# Varying a minibinder against an actinomycete dehydratase

The target was a dehydratase from Actinomycetes, or possibly one domain of it. Its binding site combined surface loops with neighboring strands and helices.

Target sequence: MSTKLATPQELLSLGRVELGTSSWVQITQEQVNEFADATGDRQWIHIDTERAKSGPFGGTIVHGYLTLALAPAFLDEVLEIASYDAVLNYGVNKVRFPAPLHVGARVRGHVTLLSAKLRDKGTVEATYGIKYEIEGKDRPPCAAESVYLYQ

Starting minibinder, 90 residues: DDGDDFDDENDPGTRAFVEEYVGRVRAFIDRAESPEGVLVTEDQIADSINFARRFKNAYLKESSPYYSWFKRARAQLIRILREKIRRRNQ

Predicted starting complex, target first:
């Protein structure tokens, strides 16, 4: 973990700052198939390995939303807050999927604290920018702003 | 707001990304038109037709020369598919 804080209130004083970069992860075909079943998005480009292998992609690609869903794990790896009562994954402000992520490729997240502000009842609202990186590629498969509430 | 415009073909990273897929589609067309094209199925050609359409619409501005390239590549793939269907019906 690259950044350690005692409480969420410490986010309020950091300003815009890079929090760290996650480890590489590899999304497997089994994970993609499970996500397809869970969501009902069974498009052949994600799950039909033989058909996708013979097409221009050269293999199956990960659902954009599955790629996005890695963000909490990336954040947990680079930021530890020792004490708080609750945390809520409140929302996203902006998400883009600028390139496909092939199944079996390695991806990681670059996490930046974009802003933090104090809400009512001592709740801290933090906005994190997550820029994903595909190993060996310049163009990200996902770029997102994630909003967390800490109580 | 324009800091995340991934449509900028003057950006080297965007150009490299687009050129990668130009190369993949060109290679597929070359294979489909070669003697080895007997191994290329109608479904594979149809999938490539749909890919060329989706790629240009998702990642490229209509003013881009790459957009025009994918449009022409799709047209060529359609001609290849029609010829393959014609030969199958003989």
């Amino acid at each position: 973990m690259s950044t350690k804080l005692a409480t969420p209130q410490e986010l309020l004083s950091l300003g815009r700052v890079e929090l760290g970069t996650s480890s590489w992860v590899q999304i497997t075909q089994e994970q993609v198939n499970e996500f397809a079943d869970a969501t009902g998005d069974r498009q052949w480009i994600h799950i039909d390995t033989e058909r996708a292998k013979s097409g221009p992609f050269g293999g199956t690609i990960v659902h954009g939303y599955l790629t996005l869903a890695l963000a909490p794990a990336f954040l947990d790896e680079v930021l530890e807050i020792a004490s708080y009562d609750a945390v809520l994954n409140y929302g996203v402000n902006k998400v883009r999927f600028p390139a496909p992520l092939h199944v079996g490729a390695r991806v990681r997240g670059h996490v930046t604290l974009l802003s933090a502000k104090l809400r009512d009842k001592g709740t801290v609202e933090a906005t994190y920018g997550i820029k994903y990186e595909i190993e060996g590629k310049d163009r990200p498969p996902c770029a997102a702003e994630s909003v967390y509430l800490y109580q | 707001d324009d800091g995340d415009d991934f449509d900028d073909e003057n950006d080297p990273g965007t150009r490299a990304f687009v050129e990668e897929y130009v190369g993949r589609v060109r290679a597929f067309i070359d294979r489909a038109e070669s003697p080895e094209g007997v191994l290329v199925t109608e479904d594979q050609i149809a999938d490539s037709i749909n890919f060329a359409r989706r790629f240009k619409n998702a990642y490229l501005k209509e003013s881009s020369p790459y957009y025009s390239w994918f449009k022409r590549a799709r047209a060529q793939l359609i001609r290849i598919l029609r010829e393959k269907i014609r030969r199958r019906n003989q």

All effects on binding described here, like the structures, came from computer prediction rather than experiment. Each mutant was built on and compared with the best design so far, called the template.

## G3F

Binder G3, in the N-terminal loop, made no lasting contact with the target. Incorporating G3F was predicted to boost affinity, and the mutant became the template. The new ring lay against target K94, V95, R96, A143 and A144, probably covering strand surface that glycine could not reach. Binder D1 also gained a salt bridge to target K94.

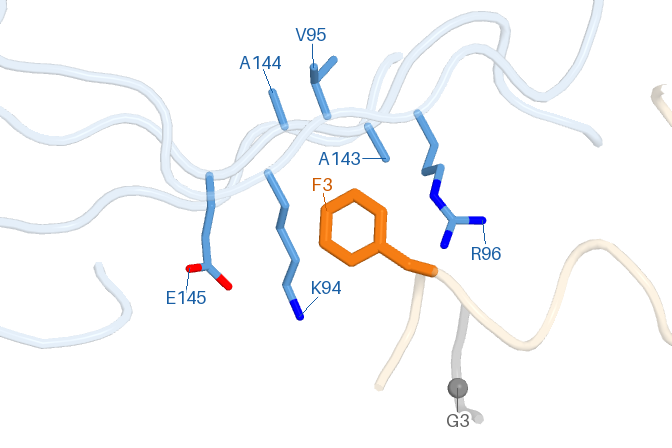
G3F near target K94, V95, R96, A143 and A144, with the old residue gray, the new one orange and the target's residues blue. Each close-up shows one of several predicted models, with close polar atoms joined by dashes; the text follows the consensus of the predictions, so the two can differ.

## F6M and F17W

Binder loop residue F6 touched target R96, P98 and P140 and made a backbone hydrogen bond to R139. F17, in binder helix 1, met target A99, P100 and R139. After both mutations, the modelled binder held on far more loosely than the template, which was kept. No reliable pose emerged. Both sites may prefer phenylalanine's shape, though either mutation could be responsible.

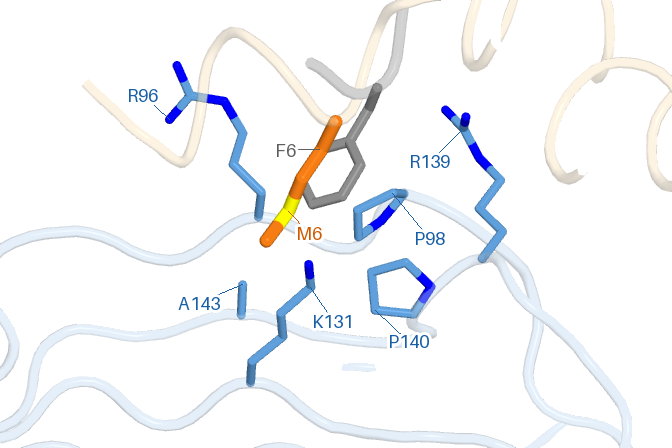
F6M near target R96, P98, R139 and P140.

## F17Y and Y21T

In helix 1, binder F17 rested on target A99, P100 and R139, and Y21 on target F57 and P100. The binder with F17Y and Y21T was expected to bind far less avidly than the template and was dropped. Its placement was uncertain, leaving both the added hydroxyl at 17 and the lost ring at 21 as suspects.

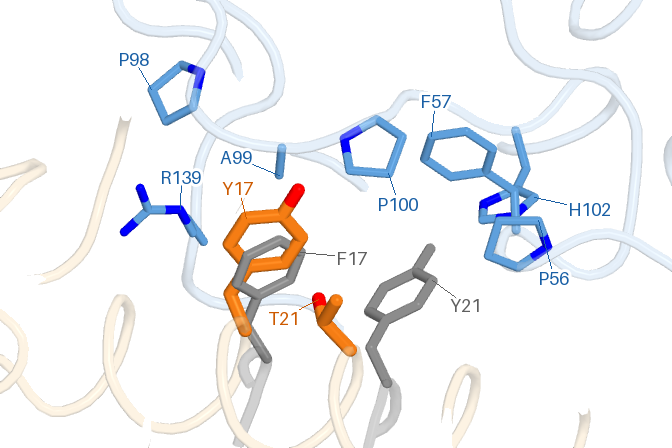
F17Y and Y21T near target F57, A99, P100 and R139.

## F28R and D43Q

Binder F28, in helix 1, only grazed target S54, while D43, in helix 3, had no steady partner. Incorporating both mutations raised predicted affinity, and they were carried forward.

R28 hydrogen-bonded to the backbone of target S54, and Q43 leaned on target R51. These gains apparently outweighed the contacts that binder R24, V25 and S48 lost with target P56, but neither mutation was tried alone.

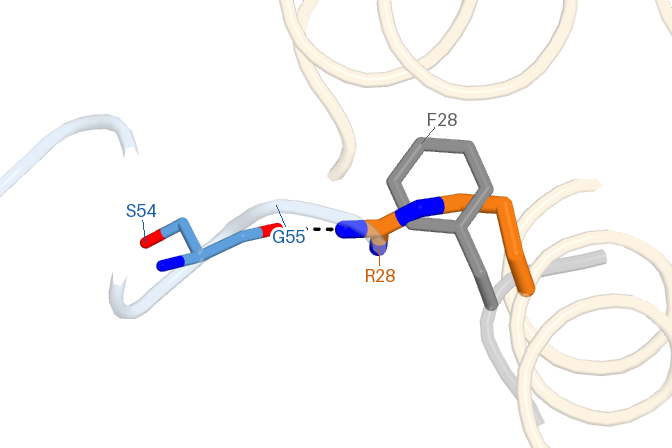
F28R beside target S54 and G55.

## Q43W and Q44N

In helix 3, binder Q43 touched target R51, and Q44 lay against target S54 and hydrogen-bonded to it. After Q43W and Q44N, the computed hold was much looser, so the template stayed. Without a dependable pose the cause was unclear: tryptophan may have been too bulky, or asparagine poorly suited to the helix.

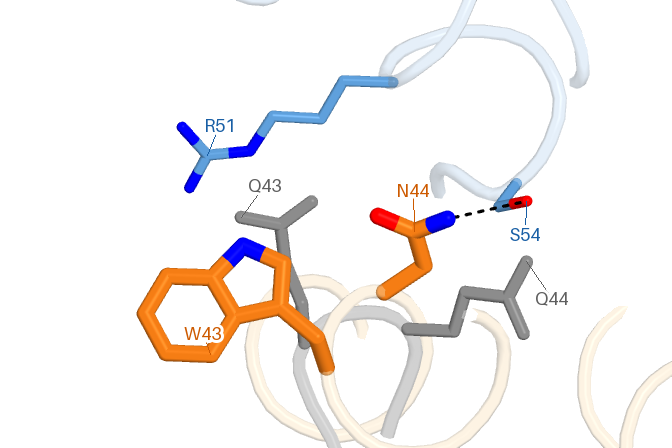
Q43W and Q44N beside target R51 and S54.

## R24E

Binder R24, in helix 1, hydrogen-bonded to the backbone of target F57. The R24E mutant was predicted to bind much less avidly and was set aside. Glutamate merely brushed target P56, and binder F3 lost contact with target V95, although some contacts formed elsewhere. Arginine can donate hydrogen bonds to backbone carbonyls and glutamate cannot, which probably explains the drop.

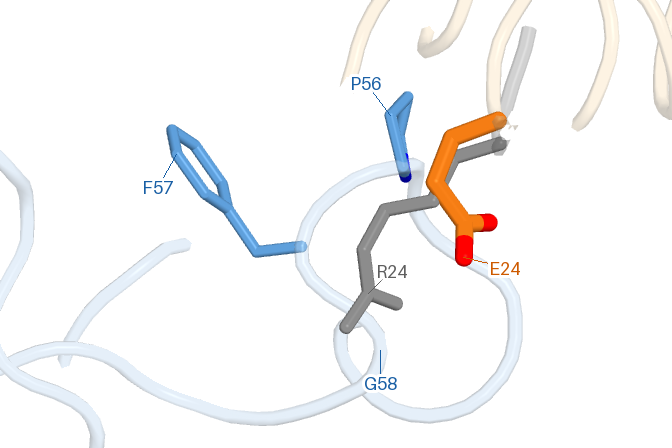
R24E near target P56, F57 and G58.

## S48W

Binder S48, in helix 3, had no stable target contact in the template. Incorporating S48W increased computed affinity, giving a new template. Tryptophan covered target G55 and P56 and hydrogen-bonded to the S54 backbone, while binder R24 regained its bond to the target P56 backbone. An indole offers both a flat face and an NH donor, which likely suited this exposed stretch of chain.

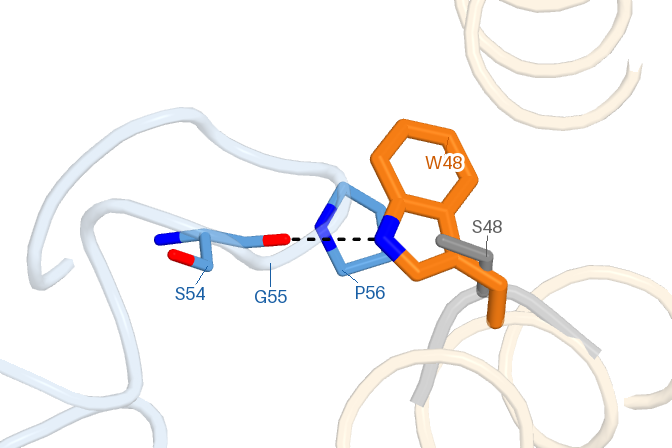
S48W beside target S54, G55 and P56.

## R24V and Q44L

Binder R24 now bonded to the backbone of target P56 and F57, and Q44 still bonded to target S54. After R24V and Q44L, the binder was predicted to hold on far more loosely, and neither was kept. No pose was convincing. Both new side chains lacked hydrogen-bonding groups, a plausible cause, though their effects could not be separated.

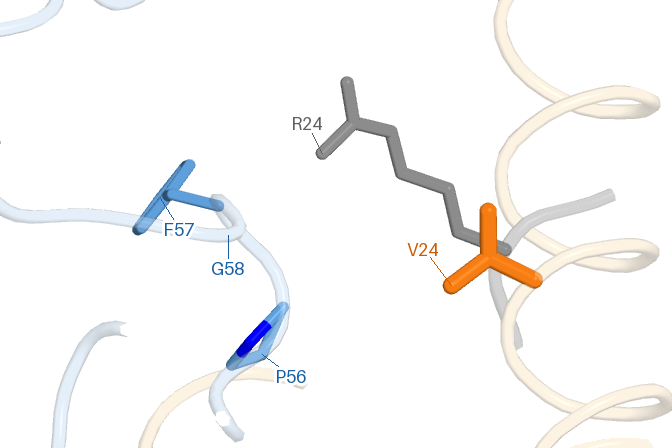
R24V, overlaid on the template's pose, near target P56, F57 and G58.

## F3W and D47Y

Binder F3 covered the target strands around V95 and A143. D47, in helix 3, touched target W44 and formed a salt bridge with target R51. The binder with F3W and D47Y was expected to bind far less avidly, leaving the template unchanged. It could not be placed reliably. Losing the charge at 47, crowding position 3, or both may have been to blame.

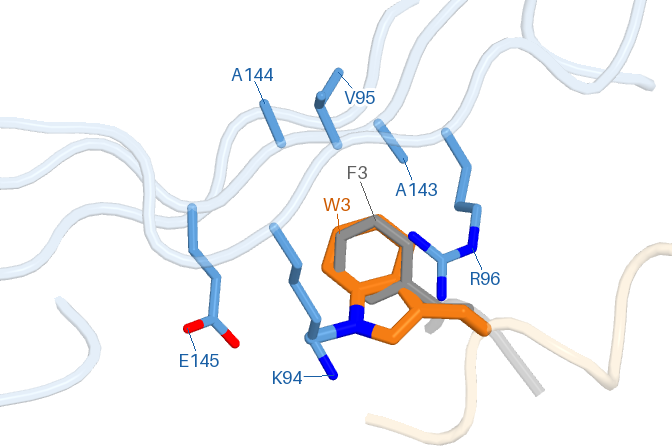
F3W near target K94, V95, R96, A143 and A144.

## R24W

In the template, binder R24 hydrogen-bonded to the target backbone at P56 and F57. Incorporating R24W sharply reduced predicted affinity, so arginine stayed. Tryptophan settled on target G55 and P56, while binder W48 lost those same contacts and R28 lost its bond to target S54. The new ring seemed to compete with W48 without replacing arginine's hydrogen bonds.

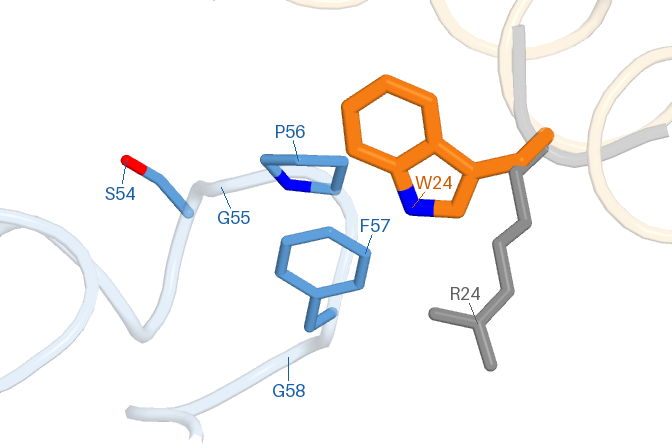
R24W beside target G55, P56 and F57.

## R24F and D47W

These mutations replaced binder R24, bonded to target P56 and F57, and binder D47, which engaged target W44 and R51. Afterward, the modelled grip was far looser than the template's, and the pair was discarded. There was no trustworthy pose to inspect, but the rings presumably could not substitute for the lost hydrogen bonds and salt bridge.

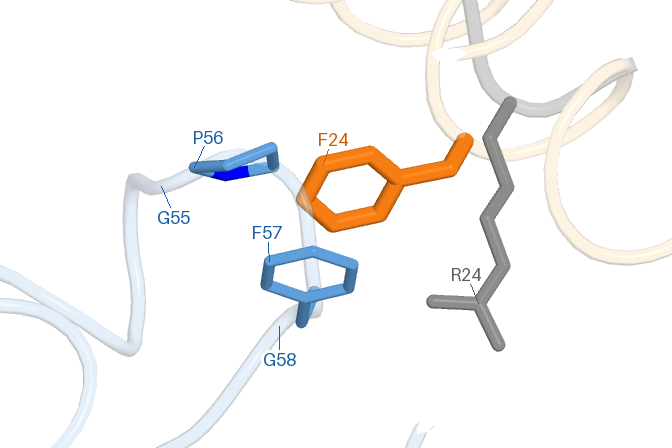
R24F near target G55, P56, F57 and G58.

## F3D and F17T

Binder F3 sat on the target strands, and F17 on target A99, P100 and R139. The mutant with F3D and F17T was predicted to bind much less avidly and was not kept.

The pose shifted, leaving D3 scarcely touching target K94 and T17 just reaching target R139. Binder D1 lost its salt bridge, and F6 lost its contact with target P98 and its bond to R139. Small polar groups probably could not cover the surface the rings had occupied.

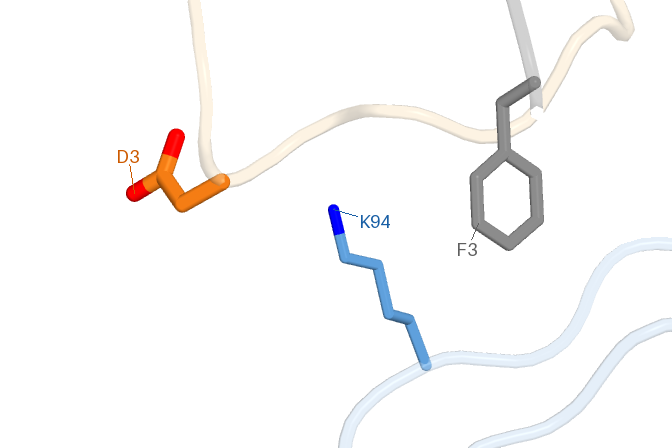
F3D beside target K94, with the template overlaid on the new pose.

## R54W

Binder R54, in helix 3, had no consistent target contact. Incorporating R54W lowered predicted affinity, and the template stood. Tryptophan only skimmed target F57, while binder D1 lost its salt bridge to target K94 and R28 its bond to target S54. The cost may therefore have been indirect.

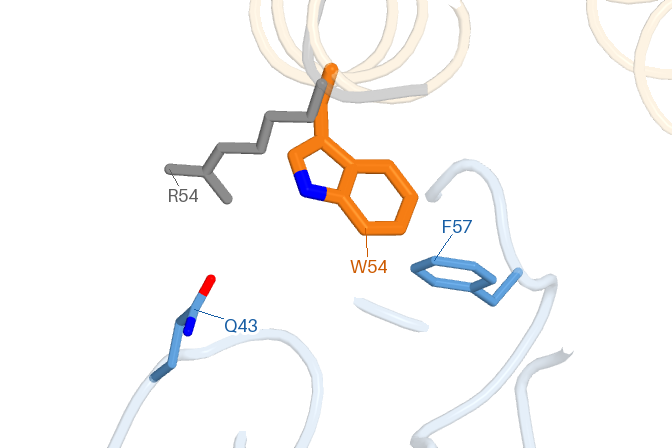
R54W near target Q43 and F57.

## Y21F and F51S

Binder Y21 touched target F57, and binder F51, in helix 3, lay against target P56 and F57. After Y21F and F51S, the binder was expected to hold on much more loosely, so both were rejected. No clear pose resulted. Removing the ring at 51 may have uncovered the target loop, though the tyrosine hydroxyl could also have mattered.

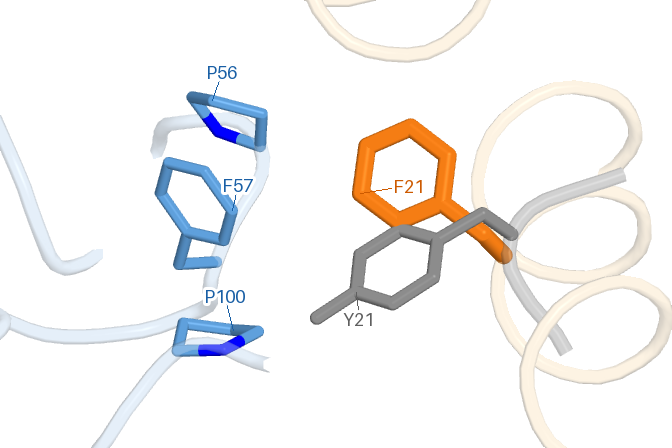
Y21F near target P56, F57 and P100.

## D7N and Q44S

Binder loop residue D7 had no steady target partner, while Q44 touched and hydrogen-bonded to target S54. The binder with D7N and Q44S was predicted to bind more avidly and became the template.

N7 hydrogen-bonded to target R139, whereas S44 hardly reached target S54. Binder T14 lost its bond to R139, and D1 its salt bridge. The new bond may have helped, but the contacts alone did not explain the gain or assign it to either mutation.

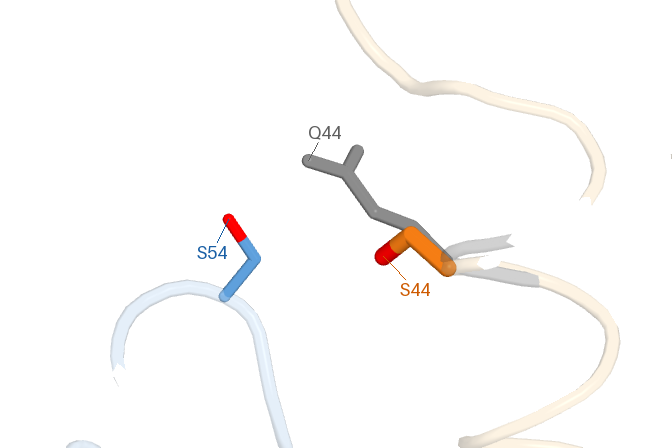
Q44S beside target S54.

## What the predictions favored

The best design carried G3F, D7N, F28R, D43Q, Q44S and S48W. Its predicted binding was far better than the starting design's, with a confidently modelled interface.

Final sequence: DDFDDFNDENDPGTRAFVEEYVGRVRARIDRAESPEGVLVTEQSIADWINFARRFKNAYLKESSPYYSWFKRARAQLIRILREKIRRRNQ

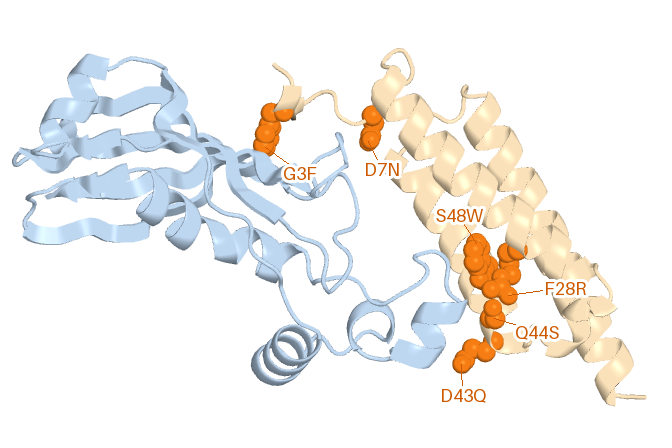
The final complex, with the target pale blue, the binder pale orange and side chains that differ from the start as orange spheres.

The predictions favored aromatic rings on three target patches. Binder F3 covered the strands around V95 and A143, binder F6 and F17 met the loops around P98, P100 and R139, and binder Y21, W48 and F51 gathered around P56 and F57.

Polar groups completed the modelled interface. Binder R24, R28 and W48 supplied hydrogen bonds to the target backbone between S54 and F57. Binder D47 and Q43 engaged target R51, and binder N7 bonded to target R139. Single mutations supported F3, R24 and W48 most directly, while the other preferences rested on paired changes and contacts.

The predictions argued against replacing R24, placing tryptophan at binder position 54 and, less conclusively, removing the charge of D47 or trading interface rings for small polar side chains. They favored added bulk where a small, idle residue faced open target surface, as G3 and S48 did, and disfavored every mutant that put tryptophan in place of an established contact.